A binder for this site on Endonuclease III, a DNA repair enzyme from Bacillota, has to satisfy mixed chemistry. Nonpolar side chains lie among charged ones and exposed backbone groups, and burying a polar group without giving it a partner costs energy.

The target sequence is: MSLRKRIKQILDLLCQEYPEAGTMLEFNSIFELLVAVILSAQTTDTQVNRVTAHLFSRYNTARDIADLDLAELEELIKAVGLYKNKAKNIQAMSKKLIEEYGGEVPAELDELIKLPGVGRKTANVVLAVGFGLPGLGVDTHVKRVANRLGLVHTQNADKVEKELKALIPQEMWSKSHHLLIWHGRRVCKARTPQCGQCVLDPLCPKIEYESARA

The 65-residue minibinder starts as: QKLTFEEIKRAGELNAYQFAKNKETAVGFAKQLKKWGLTKEQILEIIREMPNYEKYKEAFEKVLQ

Backbone model:
Amino acid sequence: MSLRKRIKQILDLLCQEYPEAGTMLEFNSIFELLVAVILSAQTTDTQVNRVTAHLFSRYNTARDIADLDLAELEELIKAVGLYKNKAKNIQAMSKKLIEEYGGEVPAELDELIKLPGVGRKTANVVLAVGFGLPGLGVDTHVKRVANRLGLVHTQNADKVEKELKALIPQEMWSKSHHLLIWHGRRVCKARTPQCGQCVLDPLCPKIEYESARA
Amino acid sequence: QKLTFEEIKRAGELNAYQFAKNKETAVGFAKQLKKWGLTKEQILEIIREMPNYEKYKEAFEKVLQ
Repeated sequence: MSLRKRIKQILDLLCQEYPEAGTMLEFNSIFELLVAVILSAQTTDTQVNRVTAHLFSRYNTARDIADLDLAELEELIKAVGLYKNKAKNIQAMSKKLIEEYGGEVPAELDELIKLPGVGRKTANVVLAVGFGLPGLGVDTHVKRVANRLGLVHTQNADKVEKELKALIPQEMWSKSHHLLIWHGRRVCKARTPQCGQCVLDPLCPKIEYESARA
Repeated sequence: QKLTFEEIKRAGELNAYQFAKNKETAVGFAKQLKKWGLTKEQILEIIREMPNYEKYKEAFEKVLQ
């Protein structure tokens, strides 16, 4: 069976398993989404949503965040991991949006990655979830599941992104990103993959994968 | 990277739950479809099947004027 045929079967099965797969982050604007995705690094979606529910009730625009005292912003988000660096980054990002993009989040990958705190994963997620453009972000779940399924053979997130994008039709990039994440969280877990309950078991070569230390 | 209408329609169907979660993403998606040059009828074909379409209908109408 060709790799492209196997990927199609894998994605069809995952779509059946997780028909509602999508971001768990809560937001009411593309700017809020961008902030939430930055905050989500090494932090659960549940914890991010709790923090952003409070934050966005008072400060939900680039101007609002840019004008905050940094120590106050740190206090507002201190329940997320790496909160001091994230506060610095989202404030600097907000100022750059005002100064260089008219206060609006740009709809281009190359412009998004110029923003403080915004890497390729964040940029891809914002393009896909916020703008409805093709995007496939690579986090630890995507990387692990794609390697175990034999879809890629690299630990480098940028190479995983490139290889998956070459194999998956563009209209499926955003959904595939979420399907791989949901599967990695629920079944294809880092320490104890639940292969006995995995719908993909007949298609999976179970390539050994060693998670990087946090 | 230019998608065909059928590819855009499939992407909308696959991500319908995500776009329907809030008004801003639903409206933003409709604005992007208009920017891609889709006609009002083509955009309506895609968005009227989304969850919560009726909830956002007035906002969609403003975008599609």

Every structure here is computed, and the effect of each mutation is inferred from a model's assessment of the interface rather than measured. Each mutant is built on the baseline, the best design so far, and compared with it.

Following A11I, G28A and W36Y, the complex is predicted to be far more stable. In the binder's first helix, Ile11 keeps alanine's contact with target Glu171 and also reaches Pro134. In the second helix, Ala28 meets target Phe131, where glycine made no steady contact, and Tyr36 takes over tryptophan's place against Leu133. Binder Gln18 loses its hydrogen bond to the target's Thr23 backbone. Added nonpolar contact plausibly explains the gain, though no one mutation can claim it. All three enter the baseline.

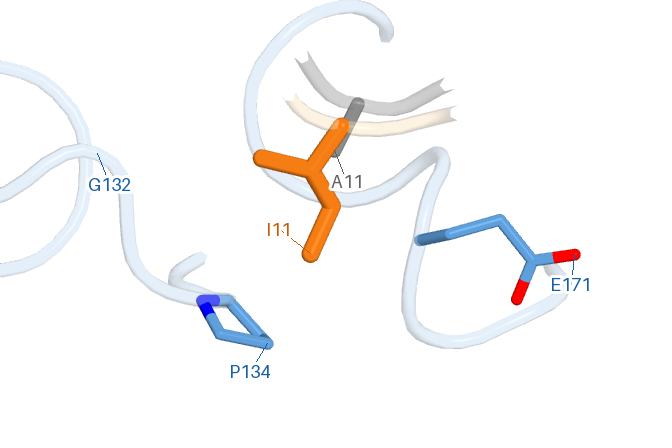
A11I beside target Gly132, Pro134 and Glu171, with the old side chain gray, the new one orange and target residues blue. Only one of the repeated predictions is pictured each time, with dashes for its possible hydrogen bonds; a bond that most other predictions lack is treated as absent in the text.

The binder bearing T25S is expected to stick about as well as the baseline. Thr25, in the second helix, rests against target Phe27 and Gly130, whereas serine hydrogen-bonds to the backbone of Val129 and Gly130. Trading a methyl group's packing for polar contacts appears to come out even, and Thr25 stays.

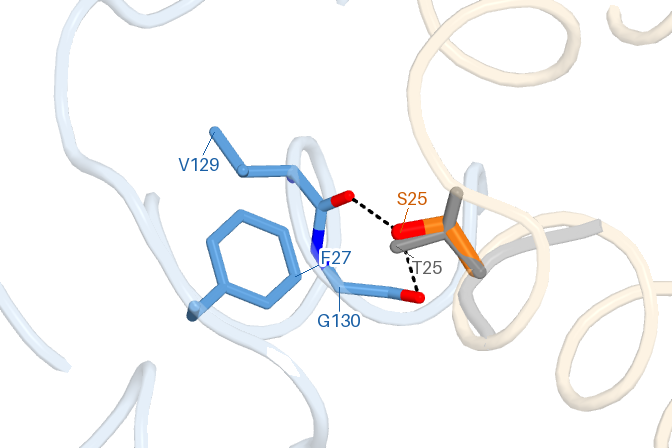
T25S with target Phe27, Val129 and Gly130.

Checked in silico, L3W with I11T and Q32F looks like a major downgrade. The model cannot place this mutant reliably, so its contacts are unknown. In the baseline, binder Leu3, in the opening loop, and Ile11 both touch target Pro134, while Gln32 lies against Phe131 and Leu133. Two bulky rings and a smaller, more polar residue 11 could each upset that fit.

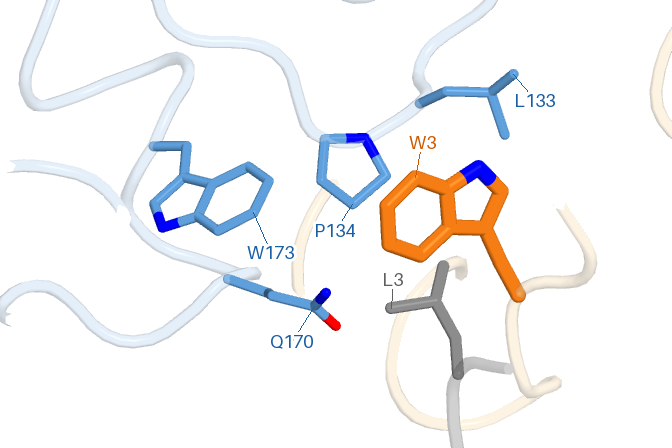
L3W with target Leu133, Pro134, Gln170 and Trp173.

For Y17P, Q18Y and N22D, the prediction is a severe setback, again with no dependable binding geometry. The original binder residues all make hydrogen bonds to the target: Tyr17 to Glu20, Gln18 to the Ala128 backbone and Asn22 to the Phe27 backbone. Proline tends to disrupt a helix, tyrosine is much bulkier than glutamine, and aspartate lacks asparagine's side-chain donor. Any of these could be responsible.

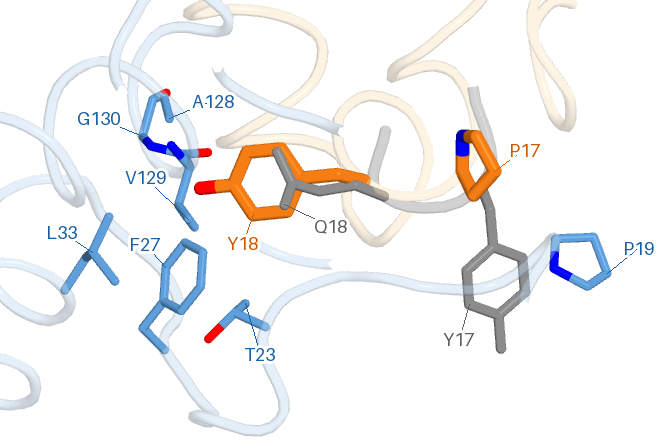
Q18Y and Y17P, laid onto the earlier design's pose, near target Pro19, Thr23, Phe27, Ala128 and Val129.

Following R10W, the modelled complex is much less stable. Like arginine, tryptophan at this first-helix position lies against target Glu171, but it offers the acid no positive charge. Elsewhere, binder Ile11 leaves target Pro134, Asn15 loses its hydrogen bond to Ser174, and Gln18 leaves Val129. Losses so spread out suggest that the ring shifts the helix. Arg10 is retained.

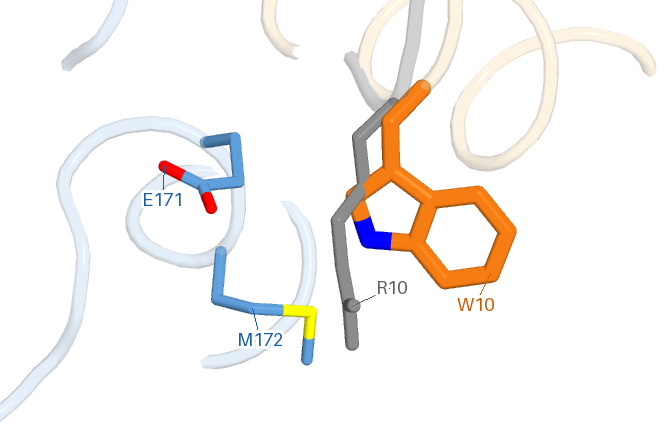
R10W with target Glu171 and Met172.

The binder bearing E24L is predicted to hold on about as well as the baseline. Glu24, early in the second helix, touches target Asn28 and Ser29, and leucine adds Phe27 and Ile30. However, binder Asn22 loses its backbone partner at Phe27, while Leu14 and Gln18 lose packing against the target. Gains and losses seem to cancel, and the mutation is not kept.

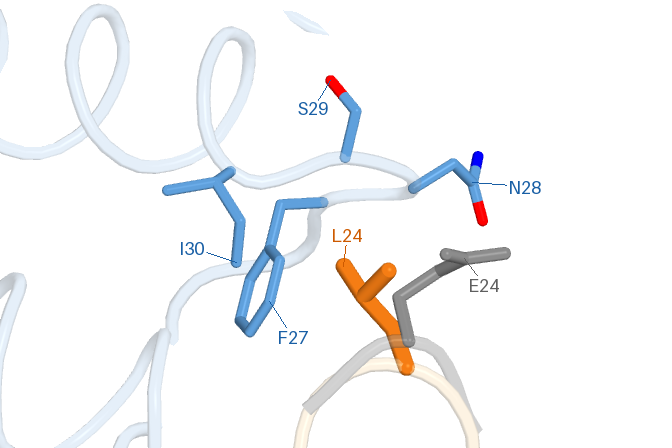
E24L with target Phe27, Asn28, Ser29 and Ile30.

In silico, I11A with Q18E and T25A looks like a steep downgrade. Binder Ala11 no longer reaches target Pro134, and Ala25 keeps Phe27 but loses Gly130. Glu18 turns to target Thr23, touching it and bonding to its backbone, in place of glutamine's contacts with Ala128 and Val129. All three withdraw from the target's 128–134 stretch, a plausible shared cause.

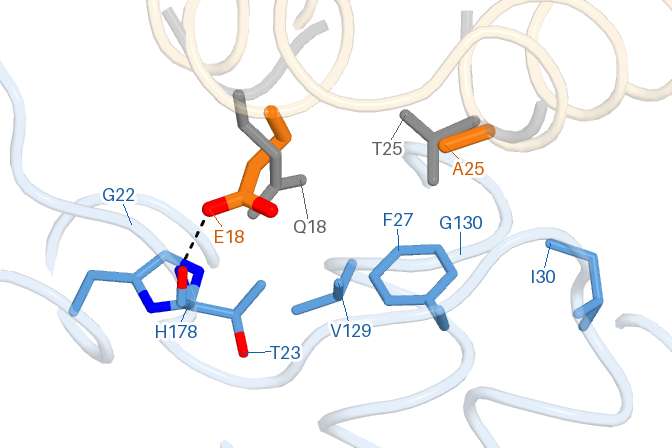
Q18E and T25A with target Thr23, Phe27, Val129, Gly130 and His178.

The computed verdict on I8F with Y17F is a large improvement. Both lie in the first helix. Ile8 has no steady target contact, but the longer phenylalanine reaches Leu133. Phe17 gives up tyrosine's hydrogen bond to target Glu20, still packs against that residue, and adds Pro19. Aromatic rings suit leucine and proline surfaces, and the lost bond is evidently affordable in this pairing. Both mutations join the baseline, their separate shares unknown.

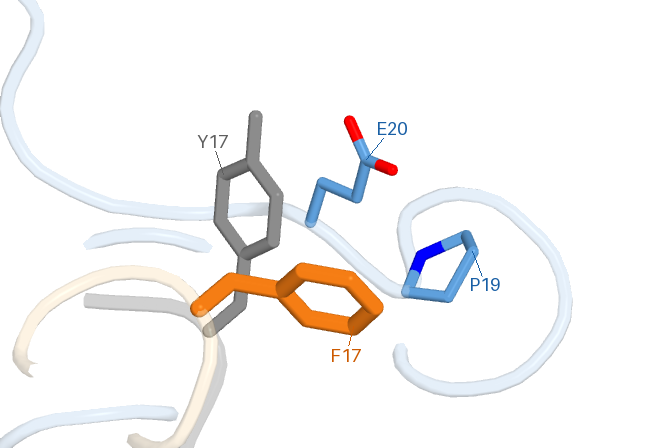
Y17F with target Pro19 and Glu20.

Following I11L and T25M, predicted stability drops sharply. The new residues keep their predecessors' target partners: Pro134 and Glu171 for position 11, Phe27 and Gly130 for position 25. Yet binder Glu7 loses its packing on target Glu171, Phe8 leaves Leu133, and Leu14 loses a backbone hydrogen bond with Lys175. A change of side-chain shape may preserve local contacts while displacing others along the helix.

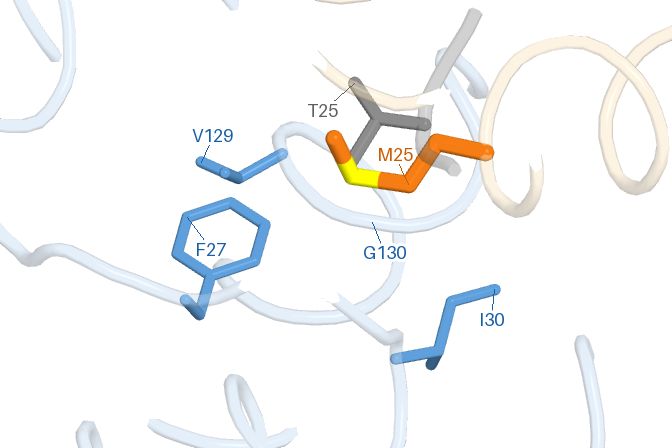
T25M with target Phe27, Ile30, Val129 and Gly130.

The binder bearing F8K, E24L and F29H is expected to stick far worse, and the model finds no trustworthy placement for it. Lysine puts a charge where binder Phe8 covered target Leu133, and histidine puts a polar ring where Phe29 covered Gly132. Since E24L alone was neutral on an earlier baseline, suspicion falls on these two, without proof.

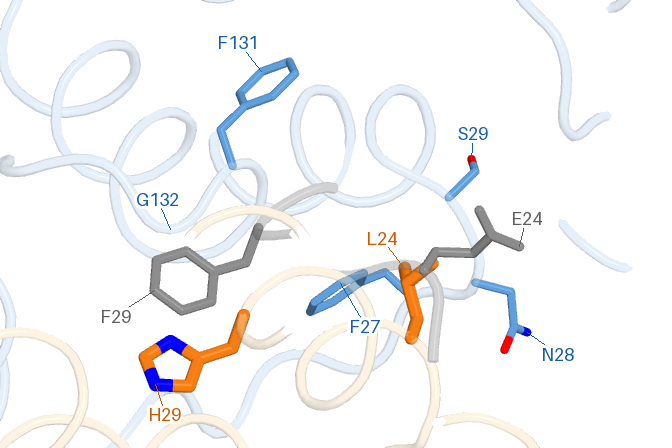
E24L and F29H with target Phe27, Asn28, Ser29, Phe131 and Gly132.

Checked in silico, A16S with F19I and T25M looks like a wash. Binder residue 16 makes no steady target contact before or after. Ile19 replaces phenylalanine against target Gly132, and Met25 keeps Phe27 while exchanging Gly130 for Val129. Binder Lys35 gains a salt bridge to target Glu108, but Phe17, Asn22 and Glu24 each lose some packing. None of the three is adopted here, although a neutral total can conceal opposing effects.

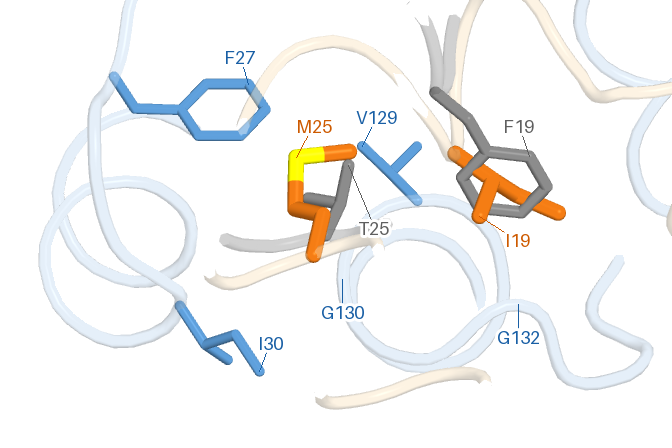
T25M and F19I with target Phe27, Val129, Gly130 and Gly132.

For E7I, N22L and F29M, the modelled result is a setback. Binder Ile7 removes a negative charge close to target Glu171, which ought to help, and Met29 still covers Gly132. In the loop between the first two helices, though, Leu22 touches target Phe27 and Asn28 but cannot make asparagine's side-chain hydrogen bond. Binder Asn15 also loses its bond to target Ser174, and Leu14 and Phe17 lose packing. These losses may outweigh the relief of charge repulsion.

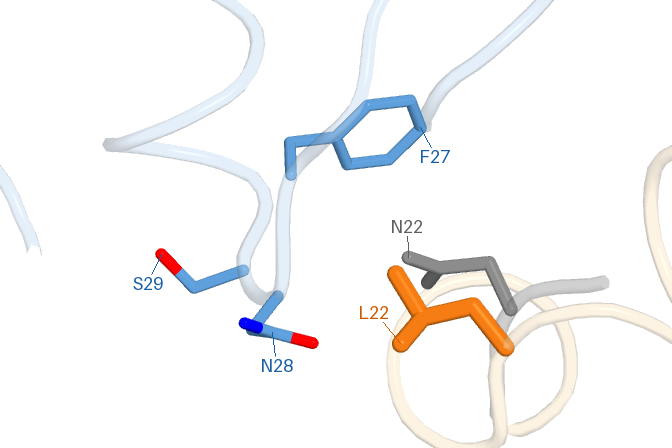
N22L with target Phe27, Asn28 and Ser29.

Following E7F and F17K, the complex is computed to be far less stable, although each mutation looks reasonable locally. Binder Phe7 removes the like-charge pairing and spreads over target Pro134, Gln170 and Glu171. Lys17 trades the ring's packing on target Pro19 and Glu20 for a salt bridge to Glu20. Meanwhile, binder Leu3 leaves Gln170, Ile11 leaves Pro134, and Leu14 loses its backbone bond with Lys175. The new ring may crowd its neighbours, and an exposed salt bridge often gains little in water.

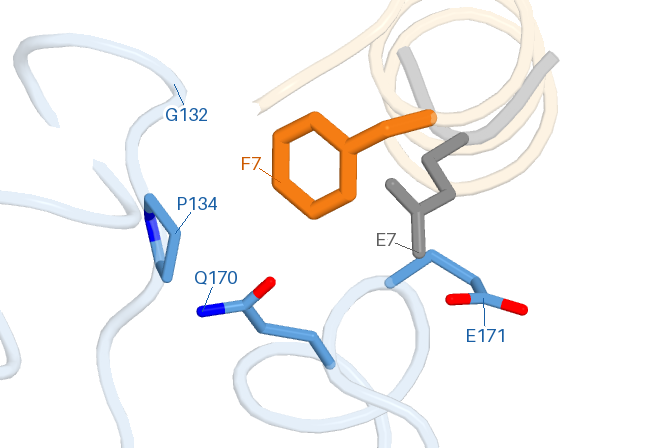
E7F with target Gly132, Pro134, Gln170 and Glu171.

The binder bearing F19I alone is predicted to stick better than the baseline. Isoleucine, in the first helix, still meets target Gly132. The salt bridge from binder Lys35 to target Glu108 appears again, while Phe17 loses Pro19 and Asn22 loses its packing on Phe27. The smaller side chain may let the binder settle differently, though the contacts do not fully explain the gain. F19I is carried forward, and its result suggests that A16S, T25M or both masked its benefit earlier.

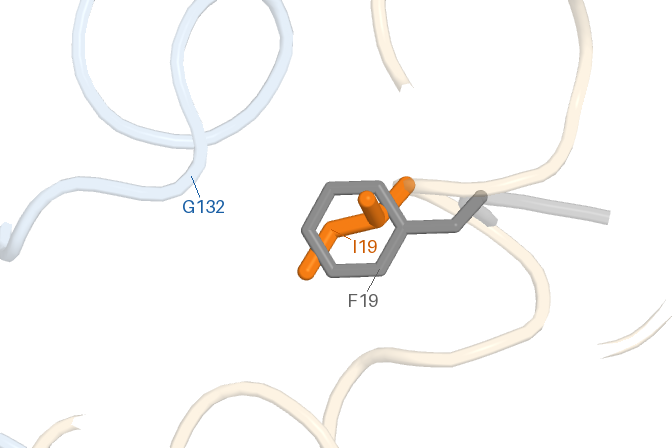
F19I with target Gly132.

In silico, F8Y looks like a downgrade. Binder Phe8 sits against target Leu133, but tyrosine only grazes it. Binder Glu7 loses its hydrogen bond to Gln170 and its packing on Glu171, and the Lys35 salt bridge disappears. The added hydroxyl probably suits this nonpolar contact poorly, so Phe8 stays.

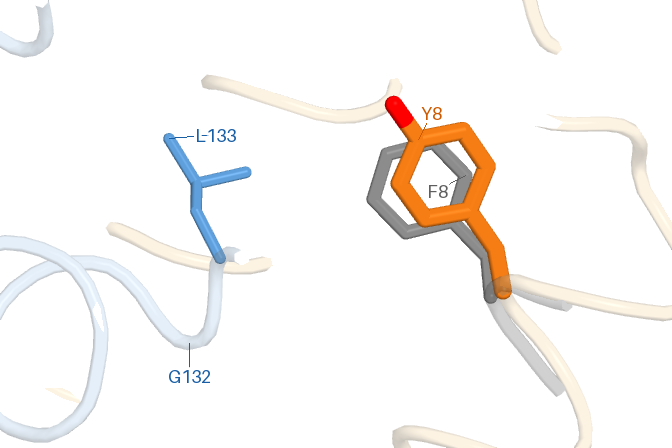
F8Y with target Gly132 and Leu133.

The best design overall carries I8F, A11I, Y17F, F19I, G28A and W36Y. It has a confidently modelled interface and is predicted to bind far better than the starting design.

Its sequence is: QKLTFEEFKRIGELNAFQIAKNKETAVAFAKQLKKYGLTKEQILEIIREMPNYEKYKEAFEKVLQ

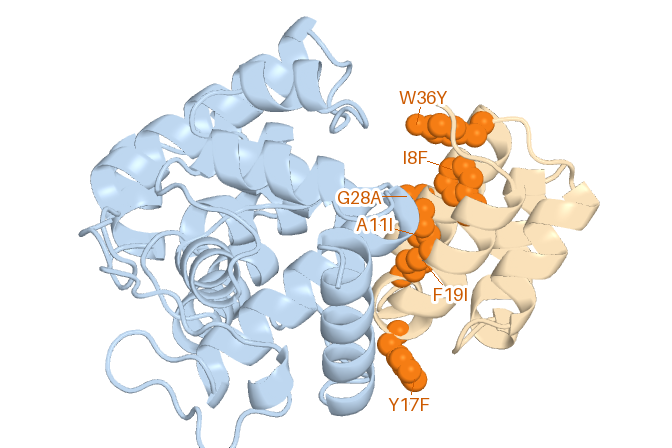
The whole final complex, with the target pale blue, the binder pale orange and side chains that differ from the start as orange spheres.

The predictions favor well-fitted, largely nonpolar cover for the target's Phe131–Pro134 stretch. On the binder, that means Phe8 and Tyr36 against Leu133, Leu3 and Ile11 against Pro134, Ile19 and Phe29 against Gly132, and a small Ala28 against Phe131. The best design also keeps an aromatic ring at position 17.

Around this core, they favor retaining the binder's polar contacts: Asn15 with target Ser174, Gln18 with Thr23, Ser174 and His178, Asn22 with the Phe27 backbone, and Lys35 with Glu108. Binder position 24 tolerates leucine as well as glutamate, and position 25 accepts serine or threonine.

The clearest substitutions to avoid are tryptophan for Arg10 and tyrosine for Phe8. Combinations that replace Ile11, Gln18 or Asn22 also fare badly, as do those that replace Glu7 despite its like-charged neighbour, though individual blame is uncertain. On this target, the predictions favor a new contact when the rest of the interface stays largely seated.